# Minibinder substitutions against Rickettsia bellii RBE_1288

The target was the putative protein-disulfide oxidoreductase RBE_1288 from Rickettsia bellii.

Target sequence: KEKVVEQESSESITPAQASTSDENNNQTTETTTPAVITPAVQEQIEQKPEVKTFKVTFKIDENDMVLGNKDSKIVVVEYFSPTCPHCAYYHSTIFPELKQKYIDTNKIAYVTREFIATKQDLDASILARCKGDINSFMLFHDIILKQQDKWSVSNKYRELLTDIGQLGGVTPEEYKKCLSDDKITETLIANTNFITKAPKFIGTPSFFVNGVQTENYSINSISAAIDKAIEESKNKIDL

Starting binder: NEEALRLKIQLQSVMRTLGLDGRIAYTKELLEALKDDPDPANRELYADLEEQLEFLQEAKKYQPN

Backbone model:
Amino acid sequence: KEKVVEQESSESITPAQASTSDENNNQTTETTTPAVITPAVQEQIEQKPEVKTFKVTFKIDENDMVLGNKDSKIVVVEYFSPTCPHCAYYHSTIFPELKQKYIDTNKIAYVTREFIATKQDLDASILARCKGDINSFMLFHDIILKQQDKWSVSNKYRELLTDIGQLGGVTPEEYKKCLSDDKITETLIANTNFITKAPKFIGTPSFFVNGVQTENYSINSISAAIDKAIEESKNKIDL
Amino acid sequence: NEEALRLKIQLQSVMRTLGLDGRIAYTKELLEALKDDPDPANRELYADLEEQLEFLQEAKKYQPN
Repeated sequence: KEKVVEQESSESITPAQASTSDENNNQTTETTTPAVITPAVQEQIEQKPEVKTFKVTFKIDENDMVLGNKDSKIVVVEYFSPTCPHCAYYHSTIFPELKQKYIDTNKIAYVTREFIATKQDLDASILARCKGDINSFMLFHDIILKQQDKWSVSNKYRELLTDIGQLGGVTPEEYKKCLSDDKITETLIANTNFITKAPKFIGTPSFFVNGVQTENYSINSISAAIDKAIEESKNKIDL
Repeated sequence: NEEALRLKIQLQSVMRTLGLDGRIAYTKELLEALKDDPDPANRELYADLEEQLEFLQEAKKYQPN
């Protein structure tokens, strides 16, 4: 059947919709992998049929990349994948407004965590964490997402990521060392494993405000969740 | 090379929708489909997929209950 997919004429996906999860569940199976679901694959799919109320405590730890007010009672956690087109859209079109309204005004702590689905996700995330500080992370995060359509599907993607590294001050030798750094990889795996347990997590980008997942990644949905948490913090001294 | 790029686009989309065991199984299926493909771009994709499988299998060791 046709494998000619509109490669990305623009991906101005309406943020008013739910996450891409609905679209994924409804449509794609018939064209991409004709005999993908084997008995072994079906049996090995992660089991969540009776997931009880999942208690998620989002606490900032020493490995987190944090913007804004680290001491805020309002903690927003974004989970993203470097290869996810919706994450690139969010970063370019939605994040700047949220940053201006909540991060630059010190109203929230904003934490960025990874969901690693592919080797391309892994290698890009290692680059962004290579120097270890929030400023370097945000520099590479921005470039990686803004150039996503160039590097993520290239058969030379690691060379392109190496070039991005050099633009931001990570030499190829430093990048090679970071690619072999078990501590970075362990952090990325831990972030990924943690979020797969969230009851409503079905893809990226996903947002949690004080541990409660937003309905979608639109400016209205995220802002409403943040504003509600701010209002609740005024009416209650704790939590 | 164009076909390899389409496979990478397709792979990334599917991988983001699967759980870890599904990603492992699908990666193995792609490796089997590409194992004898002589196209240099597909040989590079194959090598990337081998590294991906190794990563996914290592990640499975850290998966809590």

All structures and binding outcomes here were computed predictions, and none was checked by experiment.

## Trial 1

Ile9Trp + Arg23Trp was made on the starting binder, the first reference for comparison. Ile9, in helix 1, had packed against target Val153, and Arg23, in helix 2, against target Ala117. The variant ranked far worse and had no reliable pose. Either bulky tryptophan may have crowded its site.

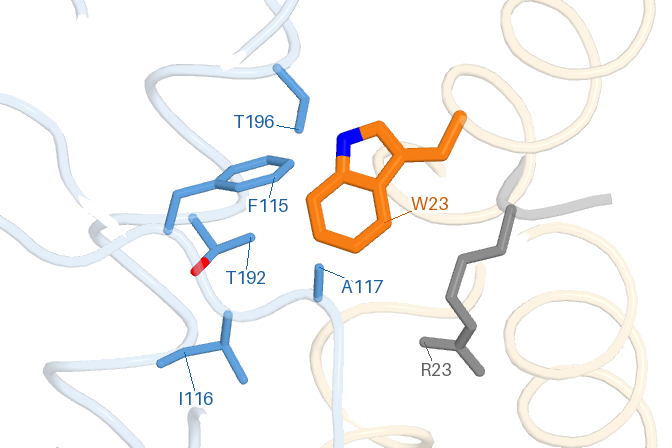
Arg23Trp near target Phe115, Ile116 and Ala117, with the old side chain gray, the new one orange and target residues blue. Each close-up shows one of several predicted models, with close polar atoms joined by dashes; the text counts only contacts that most of the models share.

## Trial 2

Gln12Met + Met15Phe altered helix 1. Gln12 had touched target Thr83 and hydrogen-bonded to the backbone of target Ser152, while Met15 had rested on target Thr118. Predicted binding was weaker, and the binder's placement became uncertain. Methionine cannot donate that hydrogen bond, and a rigid ring may have fitted position 15 poorly.

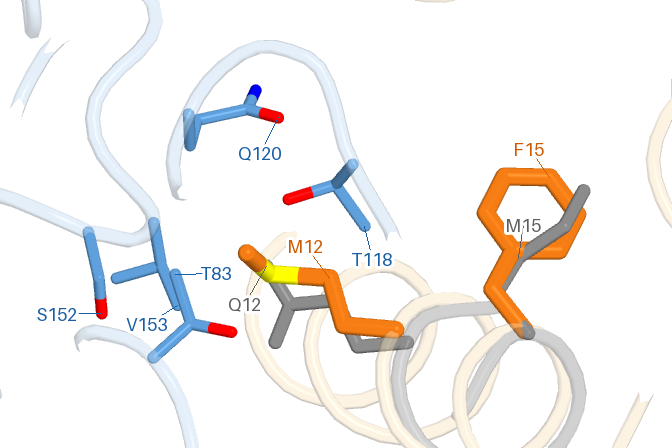
Gln12Met + Met15Phe with target Thr83, Thr118 and Ser152.

## Trial 3

Gln10Glu + Met15Leu replaced a glutamine with no steady partner and the methionine against target Thr118. This pair ranked worse, without a dependable pose. Branched leucine perhaps lacked methionine's reach, although the added charge could also have mattered.

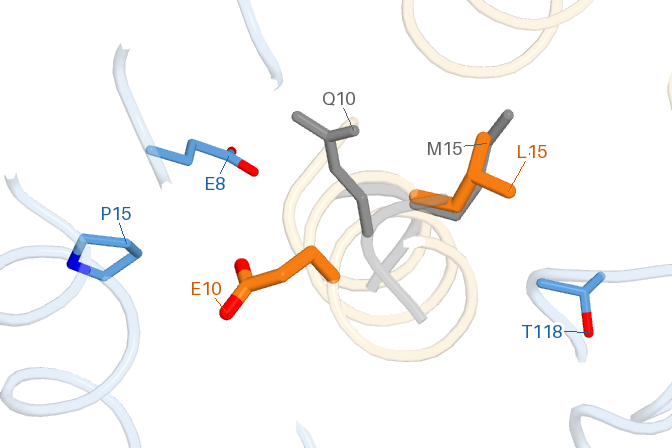
Gln10Glu + Met15Leu with target Glu8, Pro15 and Thr118.

## Trial 4

Gln12Met + Pro64Lys changed the glutamine at target Thr83 and Ser152, along with a loop proline lying against target Lys197. Predicted affinity was about the same, and the reference stayed.

In a shifted pose, Met12 contacted target Thr83, Thr118, Gln120 and Ser152, while Lys64 found no steady partner. Broader packing may have compensated for the lost hydrogen bond. This tolerance pointed tentatively to Met15Phe as the liability in trial 2.

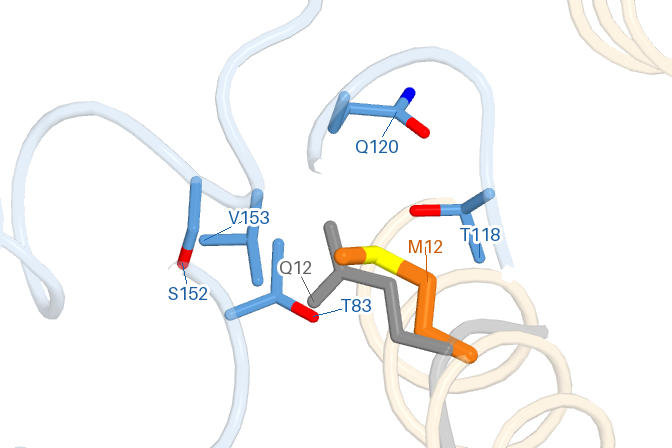
Gln12Met among target Thr83, Thr118, Gln120 and Ser152.

## Trial 5

Thr17Leu + Arg23Val exchanged a helix 1 threonine without lasting contacts and the arginine on target Ala117. Predicted binding was much weaker, and no pose could be trusted. Both variants lacking Arg23 had now fared badly, suggesting that its length or polar tip mattered, though neither isolated it.

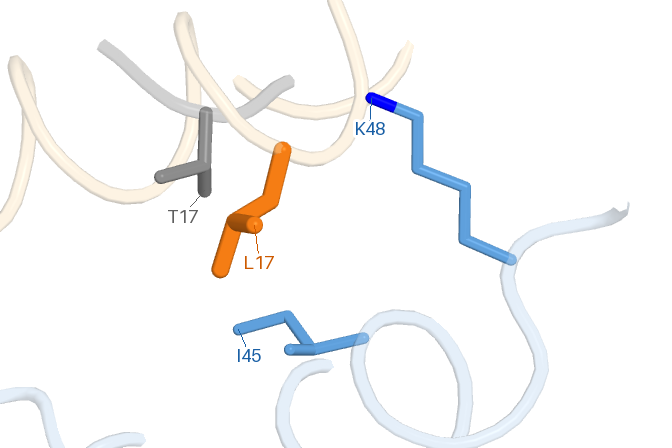
Thr17Leu with target Ile45 and Lys48.

## Trial 6

Gly22Phe + Gln52Ala spanned helices 2 and 3. Gly22 had grazed target Val41, and Gln52 had touched target Thr118 while hydrogen-bonding to the backbone of target Lys119. The design ranked far worse and could not be placed reliably. Alanine's inability to keep that bond and the ring's bulk were both plausible causes.

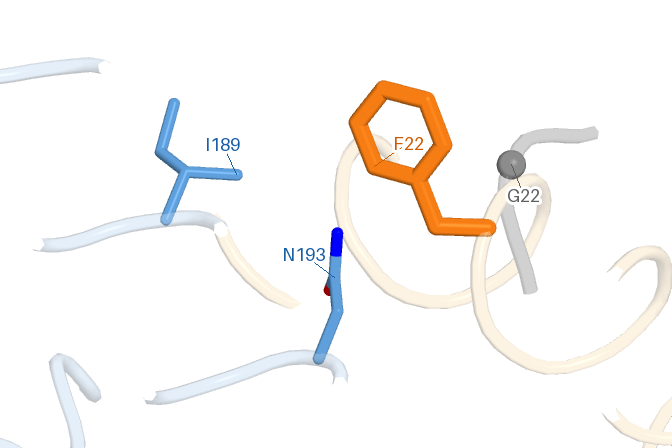
Gly22Phe with target Ile189 and Asn193.

## Trial 7

Lys8Asn + Glu29Leu removed two peripheral charges. Lys8, in helix 1, had brushed target Val153, Ser154 and Asn155, and Glu29, in helix 2, had just reached target Val36. Predicted affinity was lower, with the pose unresolved. Such faint contacts did not explain the decline.

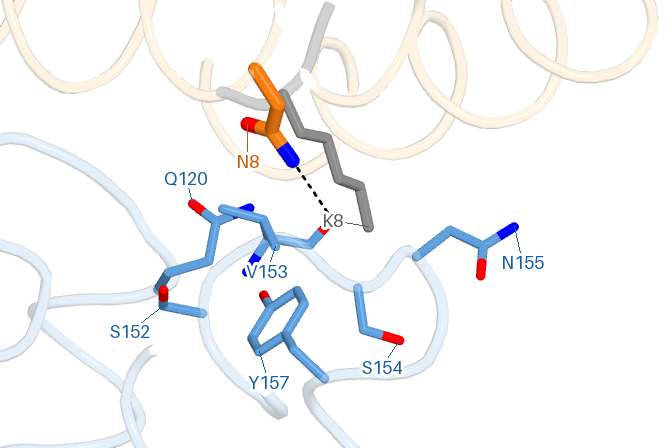
Lys8Asn beside target Val153, Ser154 and Asn155.

## Trial 8

Leu56Tyr + Ala59Phe put two aromatic rings on helix 3, where Leu56 had scarcely reached target Ala117 and Ala59 had sat against target Ile189. Predicted binding was much stronger, and this became the reference.

Tyr56 hydrogen-bonded to the backbone of target Ala117, which leucine's side chain cannot do, and Phe59 covered target Ile189 and Thr192. As the pose shifted, binder Lys8 gained a hydrogen bond to the backbone of target Val153, and binder Gln52 one to target Gln120. Either the hydroxyl anchor or the wider packing could have produced the gain.

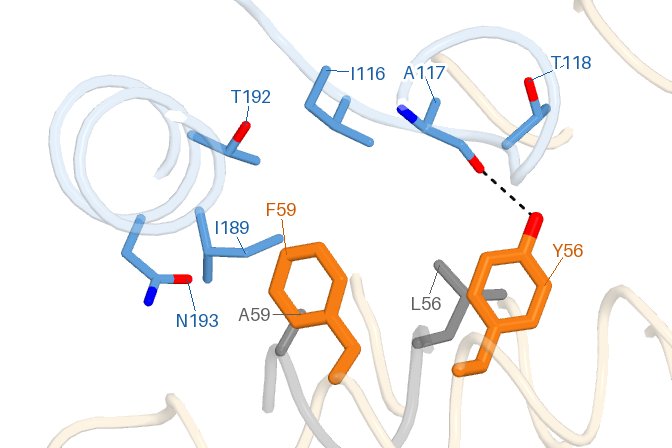
Leu56Tyr + Ala59Phe against target Ala117, Ile189 and Thr192.

## Trial 9

Gln52Asn + Phe59Ala shortened the amide bonded to target Lys119 and Gln120 and removed the ring from target Ile189 and Thr192. The ranking hardly moved, so the reference was kept.

Asn52 retained the bond to the target Lys119 backbone and touched target Thr118, whereas Ala59 only skimmed target Ile189. A shorter amide apparently sufficed, and Tyr56 looked the likelier source of the preceding gain.

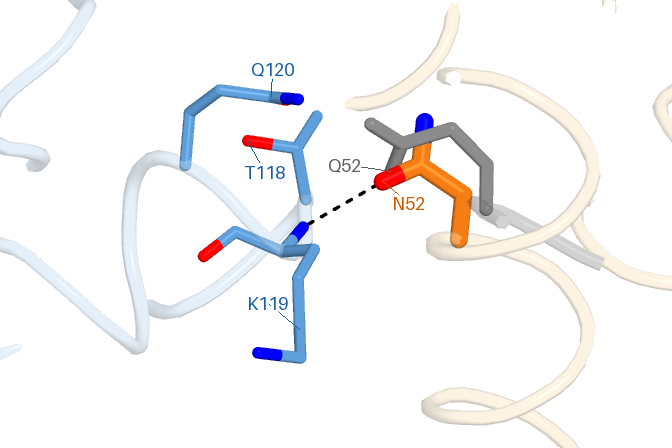
Gln52Asn beside target Thr118, Lys119 and Gln120.

## Trial 10

Asp39Gln + Phe55Gln changed a loop residue without steady contacts and a helix 3 ring nestled among target Ile116, Thr118, Lys119 and Leu122. Predicted affinity was far lower, and no convincing pose emerged. A polar amide probably suited this largely nonpolar packing surface poorly.

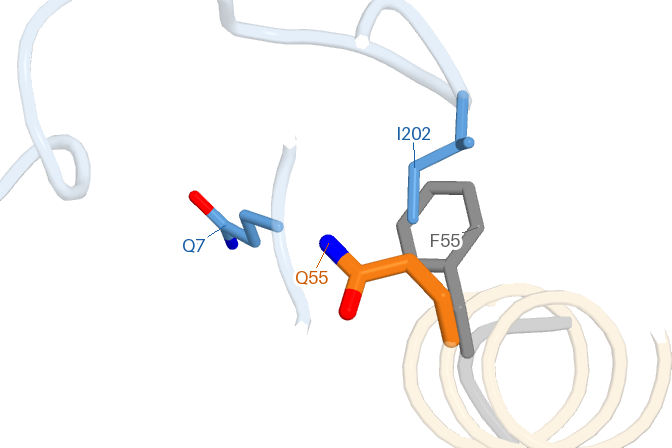
Phe55Gln with target Gln7 and Ile202.

## Trial 11

Asn42Leu + Phe55Val replaced the same ring, together with a helix 3 asparagine that had no regular partner. It ranked far worse, again with uncertain placement. Since valine is nonpolar but small, position 55 seemed to need size as well as hydrophobicity, although both tests carried a second substitution.

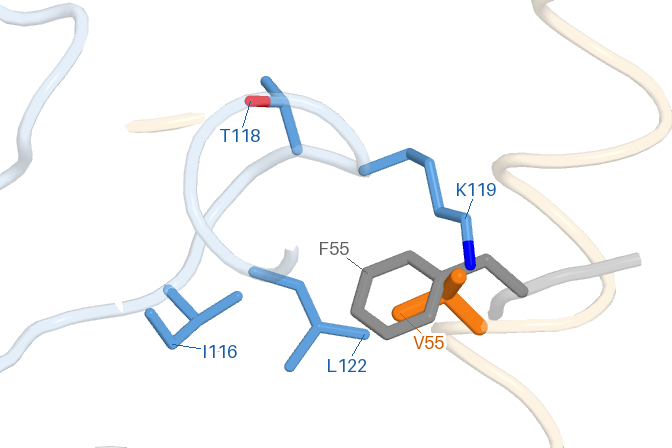
Phe55Val among target Ile116, Thr118, Lys119 and Leu122.

## Trial 12

Leu5Glu + Ile9Arg introduced opposite charges into helix 1. Leu5 had leaned on target Val153, which Ile9 only grazed in this reference. The variant ranked far better and was carried forward as the reference.

Both new side chains packed against target Val153. In the shifted pose, binder Gln12 also reached target Thr118, and binder Glu44 reached target Asn155. Long charged residues may have suited this site by packing with their carbon stems while leaving their tips in water. One turn apart, they might also have stabilized the helix.

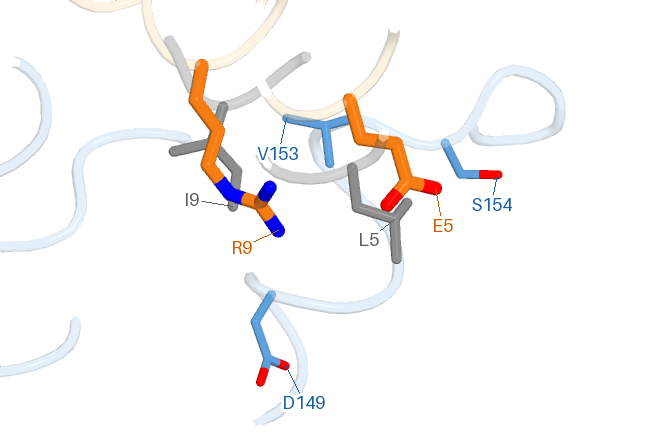
Leu5Glu + Ile9Arg near target Asp149, Val153 and Ser154.

## Trial 13

Gln12Met + Phe59Ala combined two earlier substitutions. Gln12 had contacted target Thr83, Thr118 and the Ser152 backbone, and Phe59 target Ile189 and Thr192. Predicted binding was weaker.

Met12 touched target Thr83, Thr118 and Gln120 without the backbone bond, Ala59 made little contact, and binder Met15 left target Thr118. Each substitution had been tolerated in another setting, so small costs may have added up.

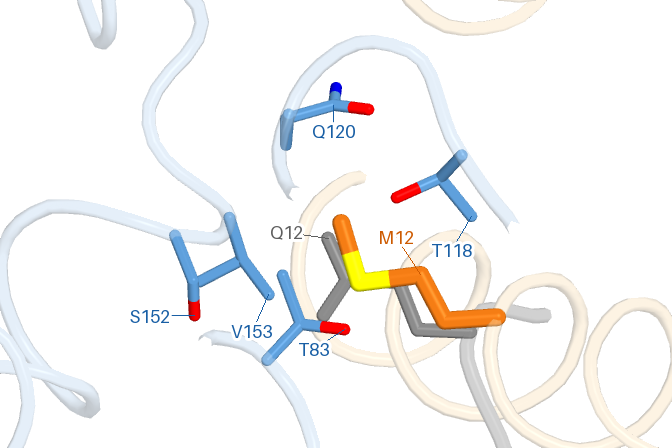
Gln12Met with target Thr83, Thr118, Gln120 and Ser152.

## Trial 14

Gln10Asp + Glu44Ser altered a glutamine brushing target Thr33 and a helix 3 glutamate resting on target Asn155. The result ranked worse. Ser44 hydrogen-bonded to that asparagine, but the pose shifted and Asp10 lay close to target Glu2. Repulsion between these acids may have contributed, as may the lost bond between binder Glu51 and target Tyr157.

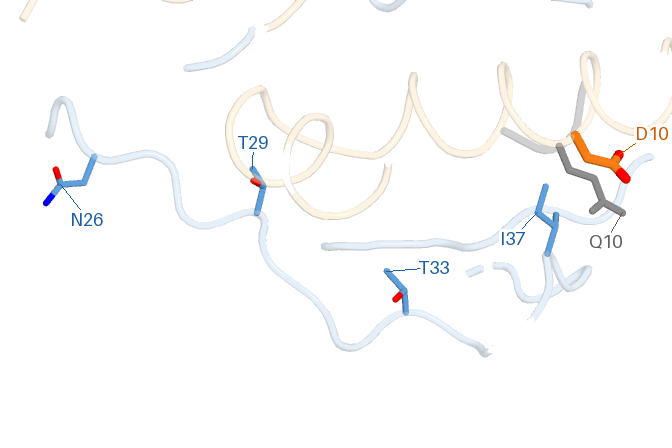
Gln10Asp with target Asn26, Thr29, Thr33 and Ile37.

## Trial 15

Gln10Glu + Glu29Met replaced the glutamine near target Thr33 and a glutamate hydrogen-bonded to target Thr38. Predicted affinity was essentially unchanged, leaving the reference in place. Glu10 bonded to target Ser10, and Met29 had no consistent contact. Partners in the target's N-terminal stretch varied between poses, which suggested that they offered little dependable grip.

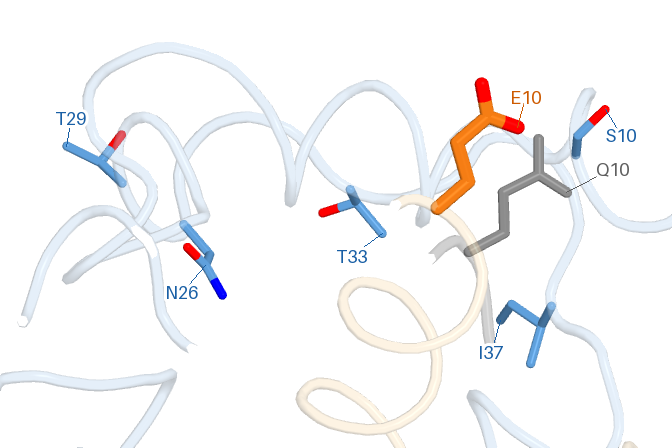
Gln10Glu with target Ser10, Thr29 and Thr33.

## Trial 16

Arg6Gln + Arg9Glu removed two positive charges from helix 1. Arg6 had lacked a steady partner, while Arg9 had lain against target Val153. Predicted binding was far weaker.

Glu9 merely brushed target Ser10, Pro85 and Val153. The pose moved, separating binder Gln12 from target Thr83 and binder Arg16 from target Phe115. A more negative helix was plausibly unfavorable near target Asp149, and Glu9 could also have repelled binder Glu5.

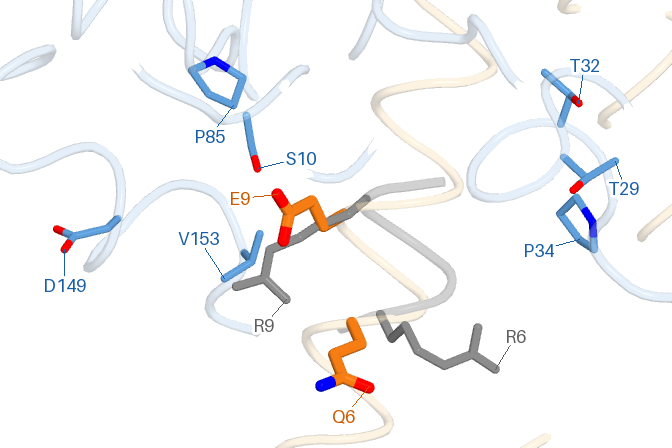
Arg6Gln + Arg9Glu with target Ser10, Pro85, Asp149 and Val153.

## Trial 17

Asp48Phe + Phe59Ala added one ring to helix 3 and removed another. Asp48 had hydrogen-bonded to target Gln120, and Phe59 had covered target Ile189 and Thr192. The design ranked slightly better and became the reference.

Phe48 packed against target Gln120, while Ala59 hardly reached target Ile189. In the adjusted pose, binder Arg9 bonded to the backbone of target Asp149, and binder Glu51 bonded to target Gln120 and no longer sat near the like-charged target Asp123. These changes may have narrowly outweighed the lost packing.

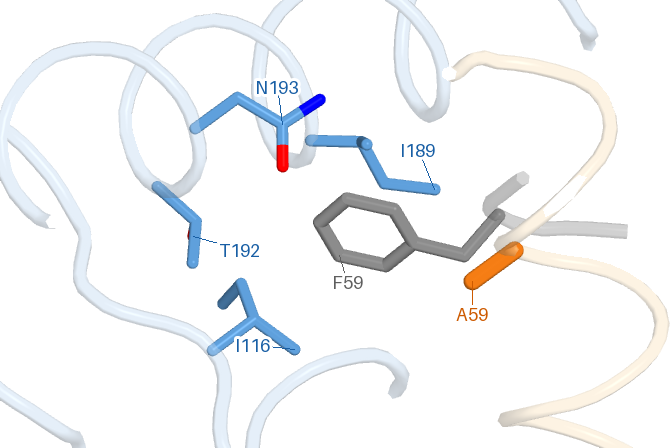
Phe59Ala near target Ile189, Thr192 and Asn193.

## What the predictions favor

The best design came from trial 17 and ranked far better than the start, with a confidently modelled interface. It carried Leu5Glu + Ile9Arg + Asp48Phe + Leu56Tyr, with position 59 back at alanine.

Final binder: NEEAERLKRQLQSVMRTLGLDGRIAYTKELLEALKDDPDPANRELYAFLEEQLEFYQEAKKYQPN

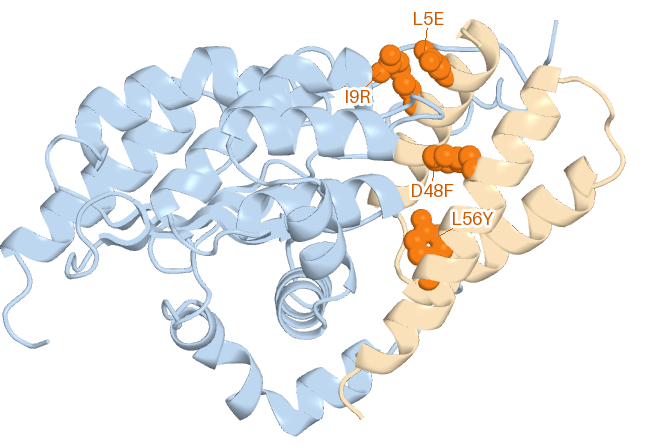
The final complex, with the target pale blue, the binder pale orange and side chains differing from the start as orange spheres.

On binder helix 3, the predictions favored a large aromatic residue at 55 against target Ile116, Thr118, Lys119 and Leu122. Beside it, a tyrosine at 56 and an amide at 52 bonded to the target backbone, and binder Glu51 formed a salt bridge with target Arg158. A ring was accommodated at 48 and appeared optional at 59.

On helix 1, they favored Glu5 with Arg9 over target Val153, glutamine at 12 (methionine was sometimes tolerated) and methionine at 15. Binder Arg16 bonded to target Thr83 but was never varied. On helix 2, they favored Arg23, which reached the backbone of target Ile116.

The predictions disfavored variants with a small or polar residue at 55, alanine at 52, a replacement for Met15 or Arg23, or a more negative patch at 6 and 9. Because substitutions always came in pairs, these preferences for individual positions remained inferences.